Student: Which surface of the target does this nanobody cover?

Tutor: The target is a DUF3757 domain-containing protein from Pseudomonas, possibly just one domain of it. The nanobody covers several strands and their neighboring loops, where charged and hydrophobic side chains mix. All structures and binding effects here are computed estimates, untested by experiment.

Student: The target sequence is: MTMEIKKVSAGIIAMLAVVGNAYATTMTCPAVASISQTKEGSGYAYVASAPDAKRWVGENPMAADDDLKKVHFKMASIQKEFVACDYEGKDDAAVRMSLKVMAKPVGKAWTGSICKNVSESVCTFE

The starting nanobody is: QVQLVESGGGLVQPGRSLRLSCAASGYTDGIFVMAWYRQAPGKQRELVASITRSGSTKYADSVKGRFTISRDNGKNTVYLQMNSLKPEDTAVYYCNVNSDPYWGQGTQVTVSS

Predicted complex (target, then binder):
Amino acid sequence: MTMEIKKVSAGIIAMLAVVGNAYATTMTCPAVASISQTKEGSGYAYVASAPDAKRWVGENPMAADDDLKKVHFKMASIQKEFVACDYEGKDDAAVRMSLKVMAKPVGKAWTGSICKNVSESVCTFE
Amino acid sequence: QVQLVESGGGLVQPGRSLRLSCAASGYTDGIFVMAWYRQAPGKQRELVASITRSGSTKYADSVKGRFTISRDNGKNTVYLQMNSLKPEDTAVYYCNVNSDPYWGQGTQVTVSS
């Protein structure tokens, strides 16, 4: 809460201020190690935690049980109503996670709505 | 931004064929999996067929031997050739790319005498 439009901080406090990401959470794609899988039909479904009790979700009806051990982060992309995170590896292994948020890129690693990098931590968005 | 446009549905008699198409646009990288789903009135959406970038395919048991999924990677287009159609195949057919949480309007297939 709180609010008053604080024009101040008189000082100080808020300060404290006055205070990380007040109303936007800077985010990155989930690390592969944080992704869980569950058998789904002939393939797998994937889940990882996101801020504010949201979840990254993915699914690949063609996936094998060991795909998560083979993939590594390749890129993030910001779409109109979701962010997608792509992970690729050997033997046709591919995982794509999405989070239903309206986001914008943060930082210099983006070319338009695409961020290709070896580390998901470089591709930040809010 | 990504868009999915399904086409090719219609009203046909049992035993006939239809070919569905789905054009995906707005993808700059990585279409790893394309799939067809269908949803009949009052039922959950079900996977019909899927295809990887390399061309590996899987089919629901109810359509094996009758339906063929294929893709044109140069056009980012997936097809569903539906032969020997049965009344049970009546549904709205949707394509999906990479299991994204985005669905087009679908295309209606009605198989009736």

Numbering is sequential along each chain, with no antibody scheme. The first candidate has Tyr27Ile, Ser50Arg, Ser56Trp and Lys58Pro. Binder Ser50 and Lys58 rest on target Met62, with Lys58 also bonding to Ser42; the other two make only glancing contact.

Tutor: Predicted affinity falls sharply against the parent sequence, meaning the best design so far. No reliable complex emerges. Arginine may crowd the target's Met62 loop, and proline cannot supply lysine's hydrogen bond.

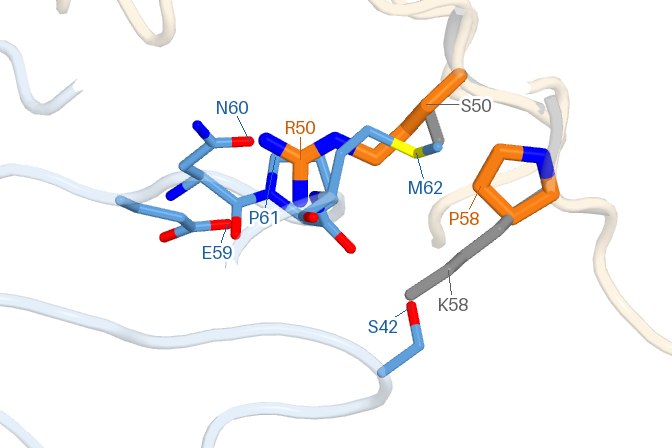
Ser50Arg and Lys58Pro on the parent's pose near Ser42, Pro61 and Met62, with old side chains gray, new ones orange and target residues blue. Dashes in these pictures mark polar contacts in a single prediction; the description keeps to bonds found in a majority of the models.

Student: What about Arg53Leu and Ser99Asp? Arg53 grazes target Glu88, while Ser99 in CDR3 hydrogen-bonds to the target's Glu59 backbone.

Tutor: The pair is expected to hurt badly, and the model finds no convincing placement. Both mutations make the binder more negative beside acidic residues, which may explain it.

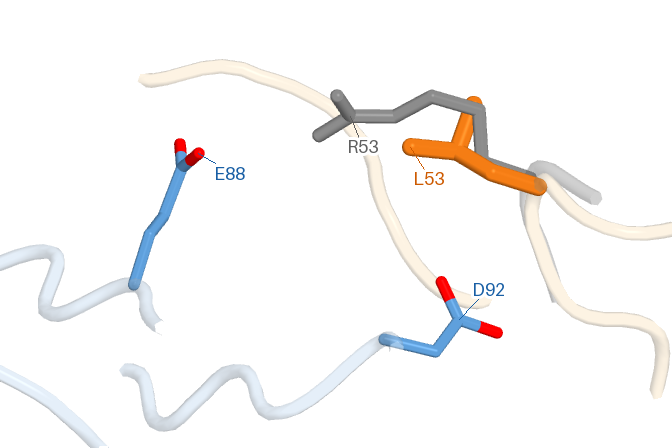
Arg53Leu on the parent's pose near target Glu88 and Asp92.

Student: And Val33Gly, Arg53Lys, Asn98Leu and Ser99Phe? Val33 lies against target Pro61 and Met62, Asn98 against Arg96, and the other two sit as before.

Tutor: This set is predicted to be very harmful. With no dependable structure, the cause stays unclear.

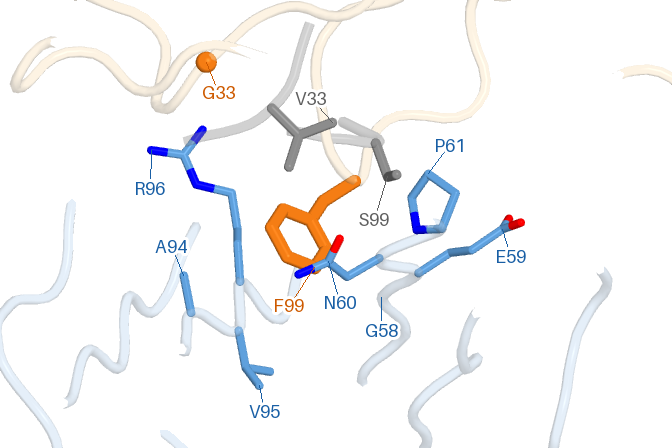
Ser99Phe and Val33Gly near target Glu59, Asn60 and Pro61.

Student: Suppose Val33Gly and Ser99Phe come with Phe32Arg and Thr52Arg instead? Phe32 in CDR1 covers target Asp86, Glu88 and Ala94, and Thr52 touches Met62.

Tutor: Predicted affinity holds about level, so the parent stays. Arg32 forms salt bridges with target Asp86 and Glu88, Arg52 pairs with Asp92, and Phe99 meets Asn60 and Pro61. Those gains may be offset by Gly33 losing contact and Arg32 approaching the target's positive Arg96.

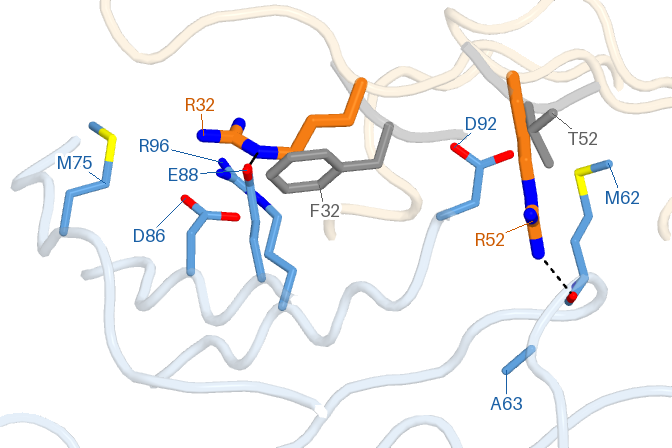
Phe32Arg and Thr52Arg near target Met62, Asp86, Glu88, Asp92 and Arg96.

Student: How about Thr52Lys, Thr57Lys, Lys58Leu and Asp100Gly? The three CDR2 residues border target Met62, Thr57 only faintly. Asp100 touches target Phe82 and pairs with Arg96.

Tutor: Predicted affinity rises, and this becomes the parent sequence. Lys52 forms a salt bridge with target Asp92, while Leu58 settles against Ser42, Pro61 and Met62. Lys57 and Gly100 contribute little contact. Charge pairing and hydrophobic packing plausibly outweigh the lost bonds, though no single mutation can take the credit.

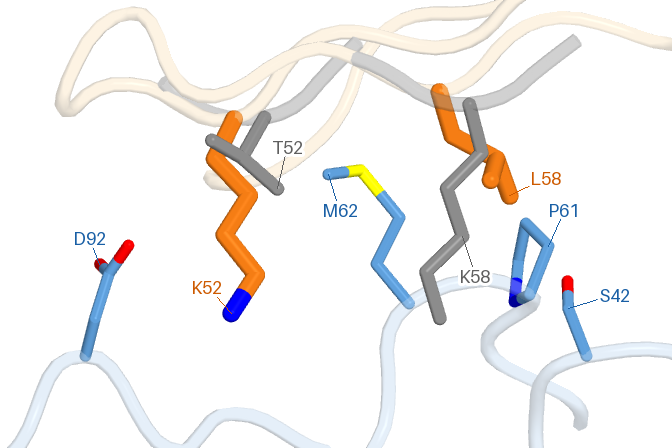
Lys58Leu and Thr52Lys near target Ser42, Pro61, Met62 and Asp92.

Student: Then Phe32Ile and Ser56Val? Phe32 now lies on target Ala94, Val95 and Arg96, and Ser56 brushes Met62.

Tutor: They are predicted to be harmful. Val56 gains packing on target Met62, but Ile32 trades Val95 and Arg96 for Glu88 and Asp92. A branched hydrocarbon may suit that spot less than a flat ring.

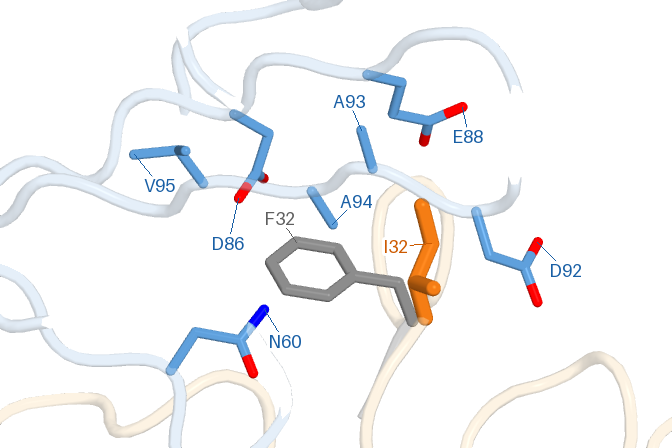
Phe32Ile near target Glu88, Asp92, Ala94 and Val95.

Student: What of Phe32Tyr, Val97Pro, Asn98Arg and Pro101Gly? Phe32 sits as before, Val97 has no stable partner, Asn98 touches target Arg96, and Pro101 rests on target Phe82 and Ser98.

Tutor: Predicted affinity falls, and the binder shifts. Tyr32 meets target Glu88 and Ala94, Pro97 skims Arg96, and Arg98 lies against Phe82 and Arg96. Gly101 loses contact. Adjacent positive charges and the missing proline ring are plausible costs.

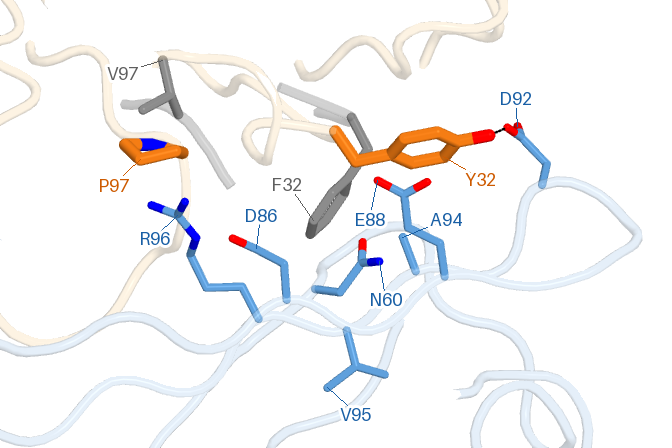
Phe32Tyr and Val97Pro near target Glu88, Ala94 and Arg96.

Student: And Ser54Asn with Ser56Met? Ser54 hydrogen-bonds to target Asp92, and Ser56 still brushes Met62.

Tutor: These are predicted to be harmless but bring no clear gain, so the parent stays. Asn54 keeps bonding to target Asp92, and Met56 lies against Met62. Asparagine can apparently stand in as a hydrogen-bond donor.

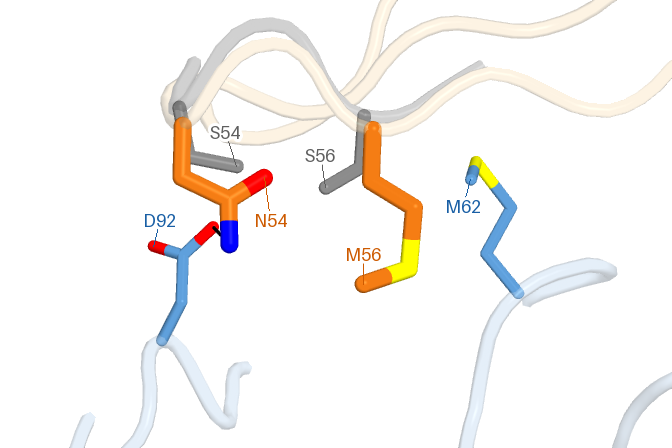
Ser54Asn and Ser56Met near target Met62 and Asp92.

Student: What about Gly30Asp and Ser54Gly? Gly30 sits at the edge of target Asp86 and Glu88, and Ser54 holds Asp92.

Tutor: Expect them to hurt considerably. Asp30 pairs with target Lys74 but approaches the like-charged Glu88, and Gly54 holds Asp92 only through its backbone. Repulsion and the missing hydroxyl could both matter.

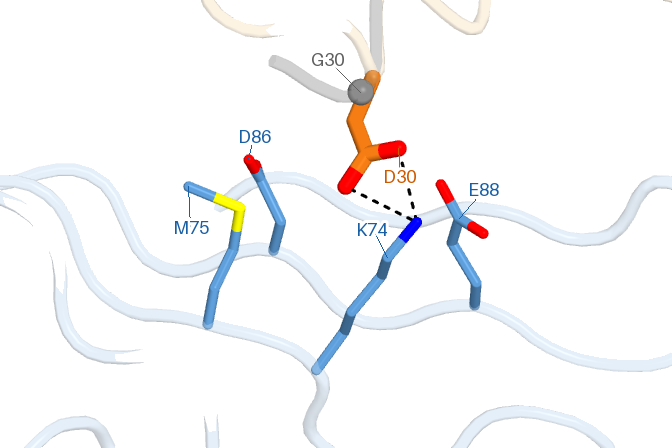
Gly30Asp near target Lys74, Asp86 and Glu88.

Student: Take Gly30Asn, Phe32Ile, Ser50Ala and Arg53Tyr. Gly30 and Phe32 sit as before, Ser50 touches target Met62, and Arg53 pairs with Glu88, close to Lys74.

Tutor: Predicted affinity falls steeply. Ala50 keeps its contact and Asn30 makes little, but Tyr53 has no lasting partner and Ile32 retains only target Ala94. The lost salt bridge and reduced packing probably contribute.

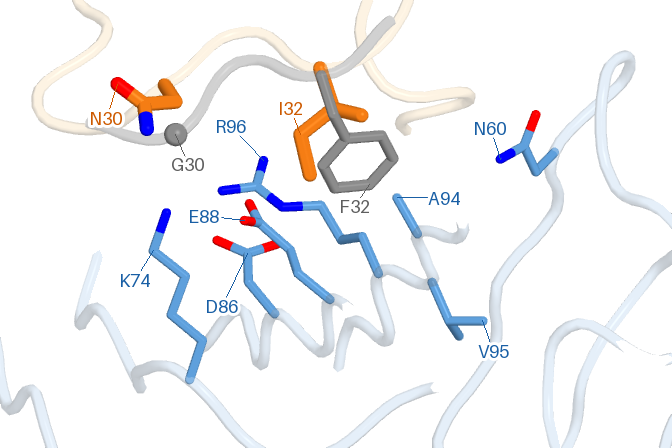
Phe32Ile and Gly30Asn near target Lys74, Glu88, Ala94 and Arg96.

Student: How about Gly30Asn, Ser56Asn, Asn98Leu and Ser99Phe? Gly30 and Ser56 hardly reach the target, Asn98 lies on its Arg96, and Ser99 bonds to its Glu59 backbone.

Tutor: The combination is predicted to be helpful and becomes the parent sequence. Phe99 spreads across target Asn60, Pro61 and Met62, Leu98 rests on Arg96, and Asn56 bonds to Asp92; Asn30 has no regular partner. Broader hydrophobic packing may be the reason. Leu98 and Phe99 also appeared together in a candidate that fared badly, so context matters.

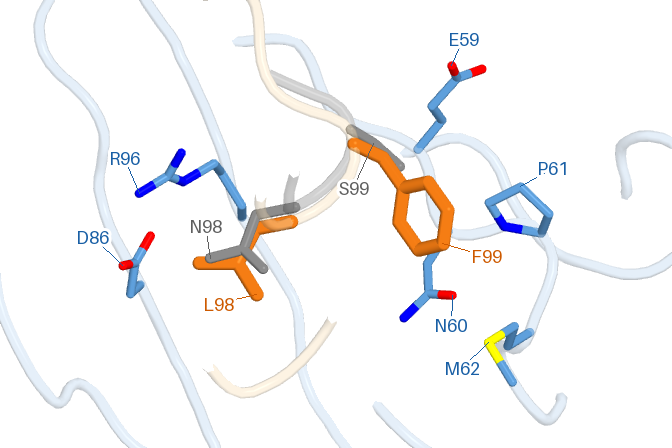
Ser99Phe and Asn98Leu near target Asn60, Pro61, Met62 and Arg96.

Student: And Gly55Asn with Asn56Ser? Gly55 has no settled contact, and Asn56 has that bond to target Asp92.

Tutor: Predicted affinity rises, so both carry into the new parent sequence. Asn55 stays clear of the target, and Ser56 only skims Met62. Farther away, binder Tyr102 gains a bond to the target's Phe82 backbone, but the local contacts don't explain the result.

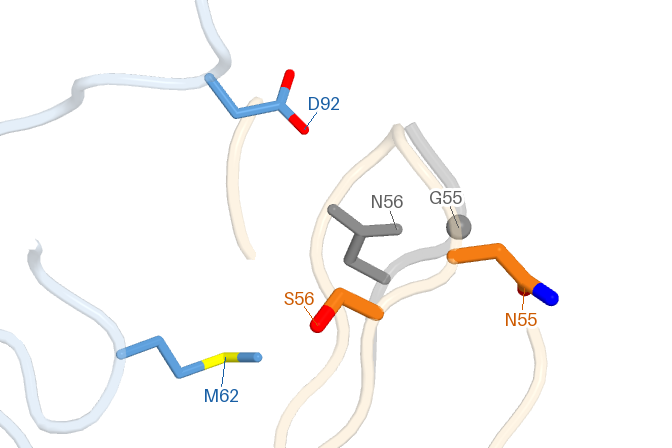
Asn56Ser and Gly55Asn near target Met62 and Asp92.

Student: What about Thr28Lys, Ser54Ala, Val97Leu and Tyr102Thr? Thr28, Ser54 and Val97 hydrogen-bond to target Lys116, Asp92 and Arg96, respectively. Tyr102 bonds to target Ser77, Phe82 and Ala84 and leans on Gln79.

Tutor: They are expected to hurt greatly. All four positions lose their hydrogen bonds. Threonine is probably too short to replace tyrosine, and Lys28 brings positive charge toward target Lys116.

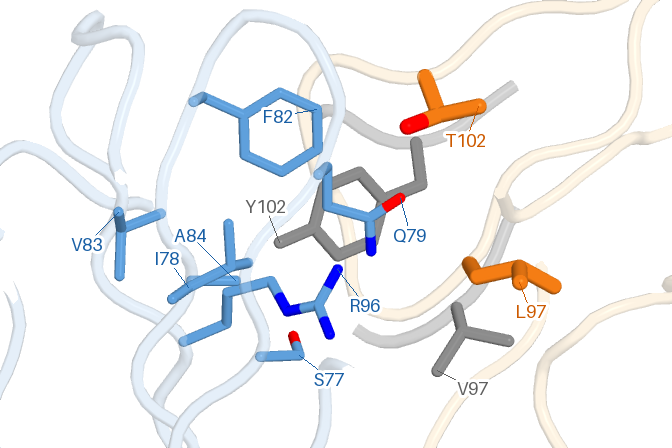
Tyr102Thr and Val97Leu near target Ser77, Gln79, Phe82, Ala84 and Arg96.

Student: Then Gly26Pro, Thr28Asp, Ser50Leu and Leu98Arg? Gly26 and Ser50 graze target Ile114 and Met62, Thr28 bonds to Lys116, and Leu98 covers Asp86 and Arg96.

Tutor: Predicted affinity falls a long way, with no trustworthy complex. Arg98 may repel target Arg96, and Leu50 may be too bulky.

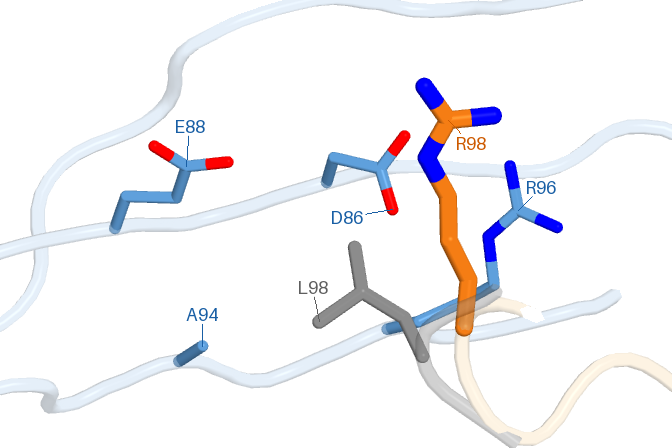
Leu98Arg near target Asp86, Glu88 and Arg96.

Student: And Tyr27Leu, Ser50Arg, Arg53His and Lys57Leu? Tyr27 bonds to target Arg96, Arg53 now pairs with Asp92, and Ser50 and Lys57 skim Met62.

Tutor: These are predicted to be strongly harmful, and the binder's placement is uncertain. Removing a hydroxyl and a salt-bridging charge could contribute, as could bulk at position 50.

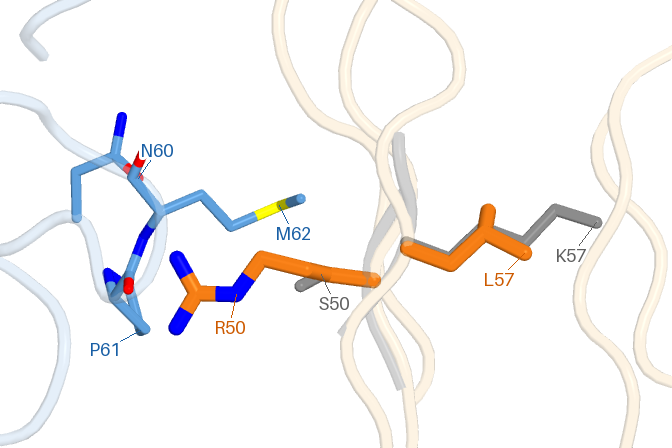
Ser50Arg and Lys57Leu on the parent's pose near target Asn60, Pro61 and Met62.

Student: What of Val97Asp, Phe99Tyr, Pro101Ile and Tyr102Val? Val97 and Tyr102 bond as before, Phe99 spans target Glu59 to Met62, and Pro101 rests on target Phe82, Ala84 and Ser98.

Tutor: Predicted affinity falls heavily, and the binder repositions. Asp97 keeps its backbone bond and Ile101 still meets target Phe82, but Tyr99 moves over to Ala84, Asp86 and Arg96. Val102 retains only Phe82. Giving up both aromatic anchoring sites is the likely cost.

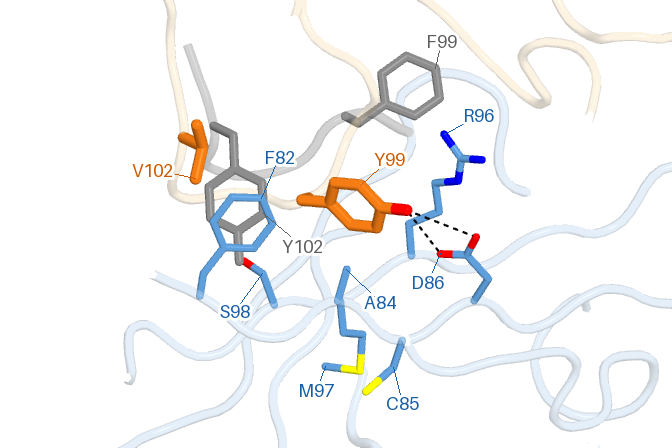
Phe99Tyr and Tyr102Val near target Phe82, Ala84, Asp86 and Arg96, with the old binder laid onto the new pose.

Student: How about Lys57Thr, Leu58Lys, Phe99Asp and Gly100Asp? Leu58 and Phe99 share target Pro61 and Met62, while Lys57 and Gly100 brush Met62 and Arg96.

Tutor: The set is expected to hurt severely. The binding orientation changes, Lys58 bonds to the backbone of target Ser42 and Pro61, and Asp99 to that of Glu59. Thr57 and Asp100 make scant contact. These polar bonds seem a poor trade for hydrophobic packing.

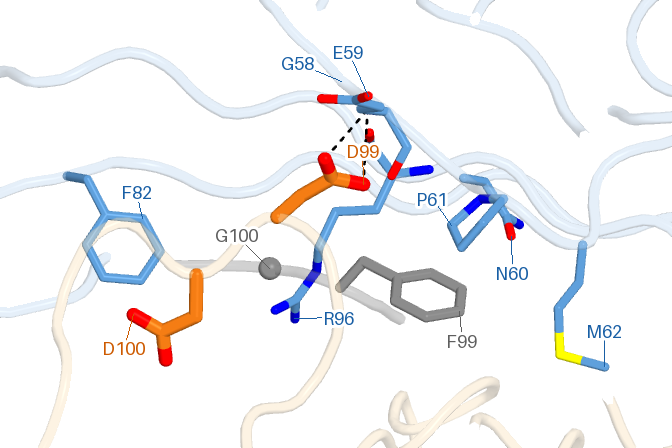
Phe99Asp and Gly100Asp near target Glu59, Pro61, Phe82 and Arg96.

Student: Which design comes out best overall?

Tutor: The one carrying Gly30Asn, Thr52Lys, Gly55Asn, Thr57Lys, Lys58Leu, Asn98Leu, Ser99Phe and Asp100Gly. Its modeled interface is confident, and its predicted affinity is far above the starting design's.

Its sequence is: QVQLVESGGGLVQPGRSLRLSCAASGYTDNIFVMAWYRQAPGKQRELVASIKRSNSKLYADSVKGRFTISRDNGKNTVYLQMNSLKPEDTAVYYCNVLFGPYWGQGTQVTVSS

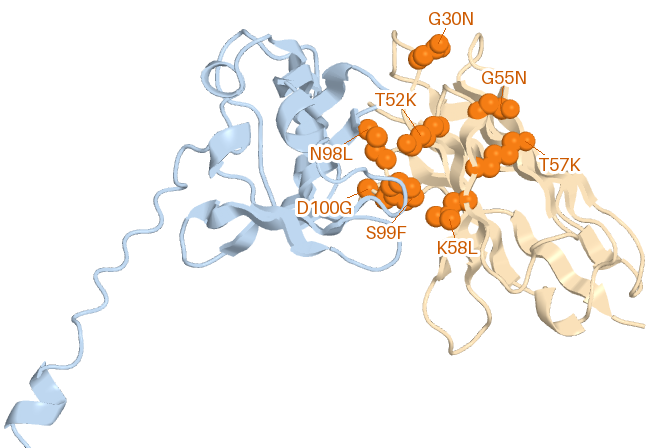
The whole final complex, target pale blue and binder pale orange, with side chains that differ from the start as orange spheres.

Student: So what does this target want from a binder?

Tutor: The predictions favor hydrophobic cover for target Pro61 and Met62, here from binder Leu58 and Phe99. Near the target's acidic Asp92 loop, they favor positive charges at binder 52 and 53 and a hydrogen-bonding serine or asparagine at 54. Along the strands, binder Phe32 covers target Ala94, Leu98 lies on Asp86 and Arg96, and Pro101 and Tyr102 hold Phe82 and Ala84. The hydroxyl-bearing binder Tyr27 and Thr28 bond to target Arg96 and Lys116.

Since mutations always come in groups, individual effects remain inferences. Still, the predictions argue against bulk at binder position 50, aspartate at 30 or 99, arginine at 98, and replacing Arg53, Pro101 or Tyr102.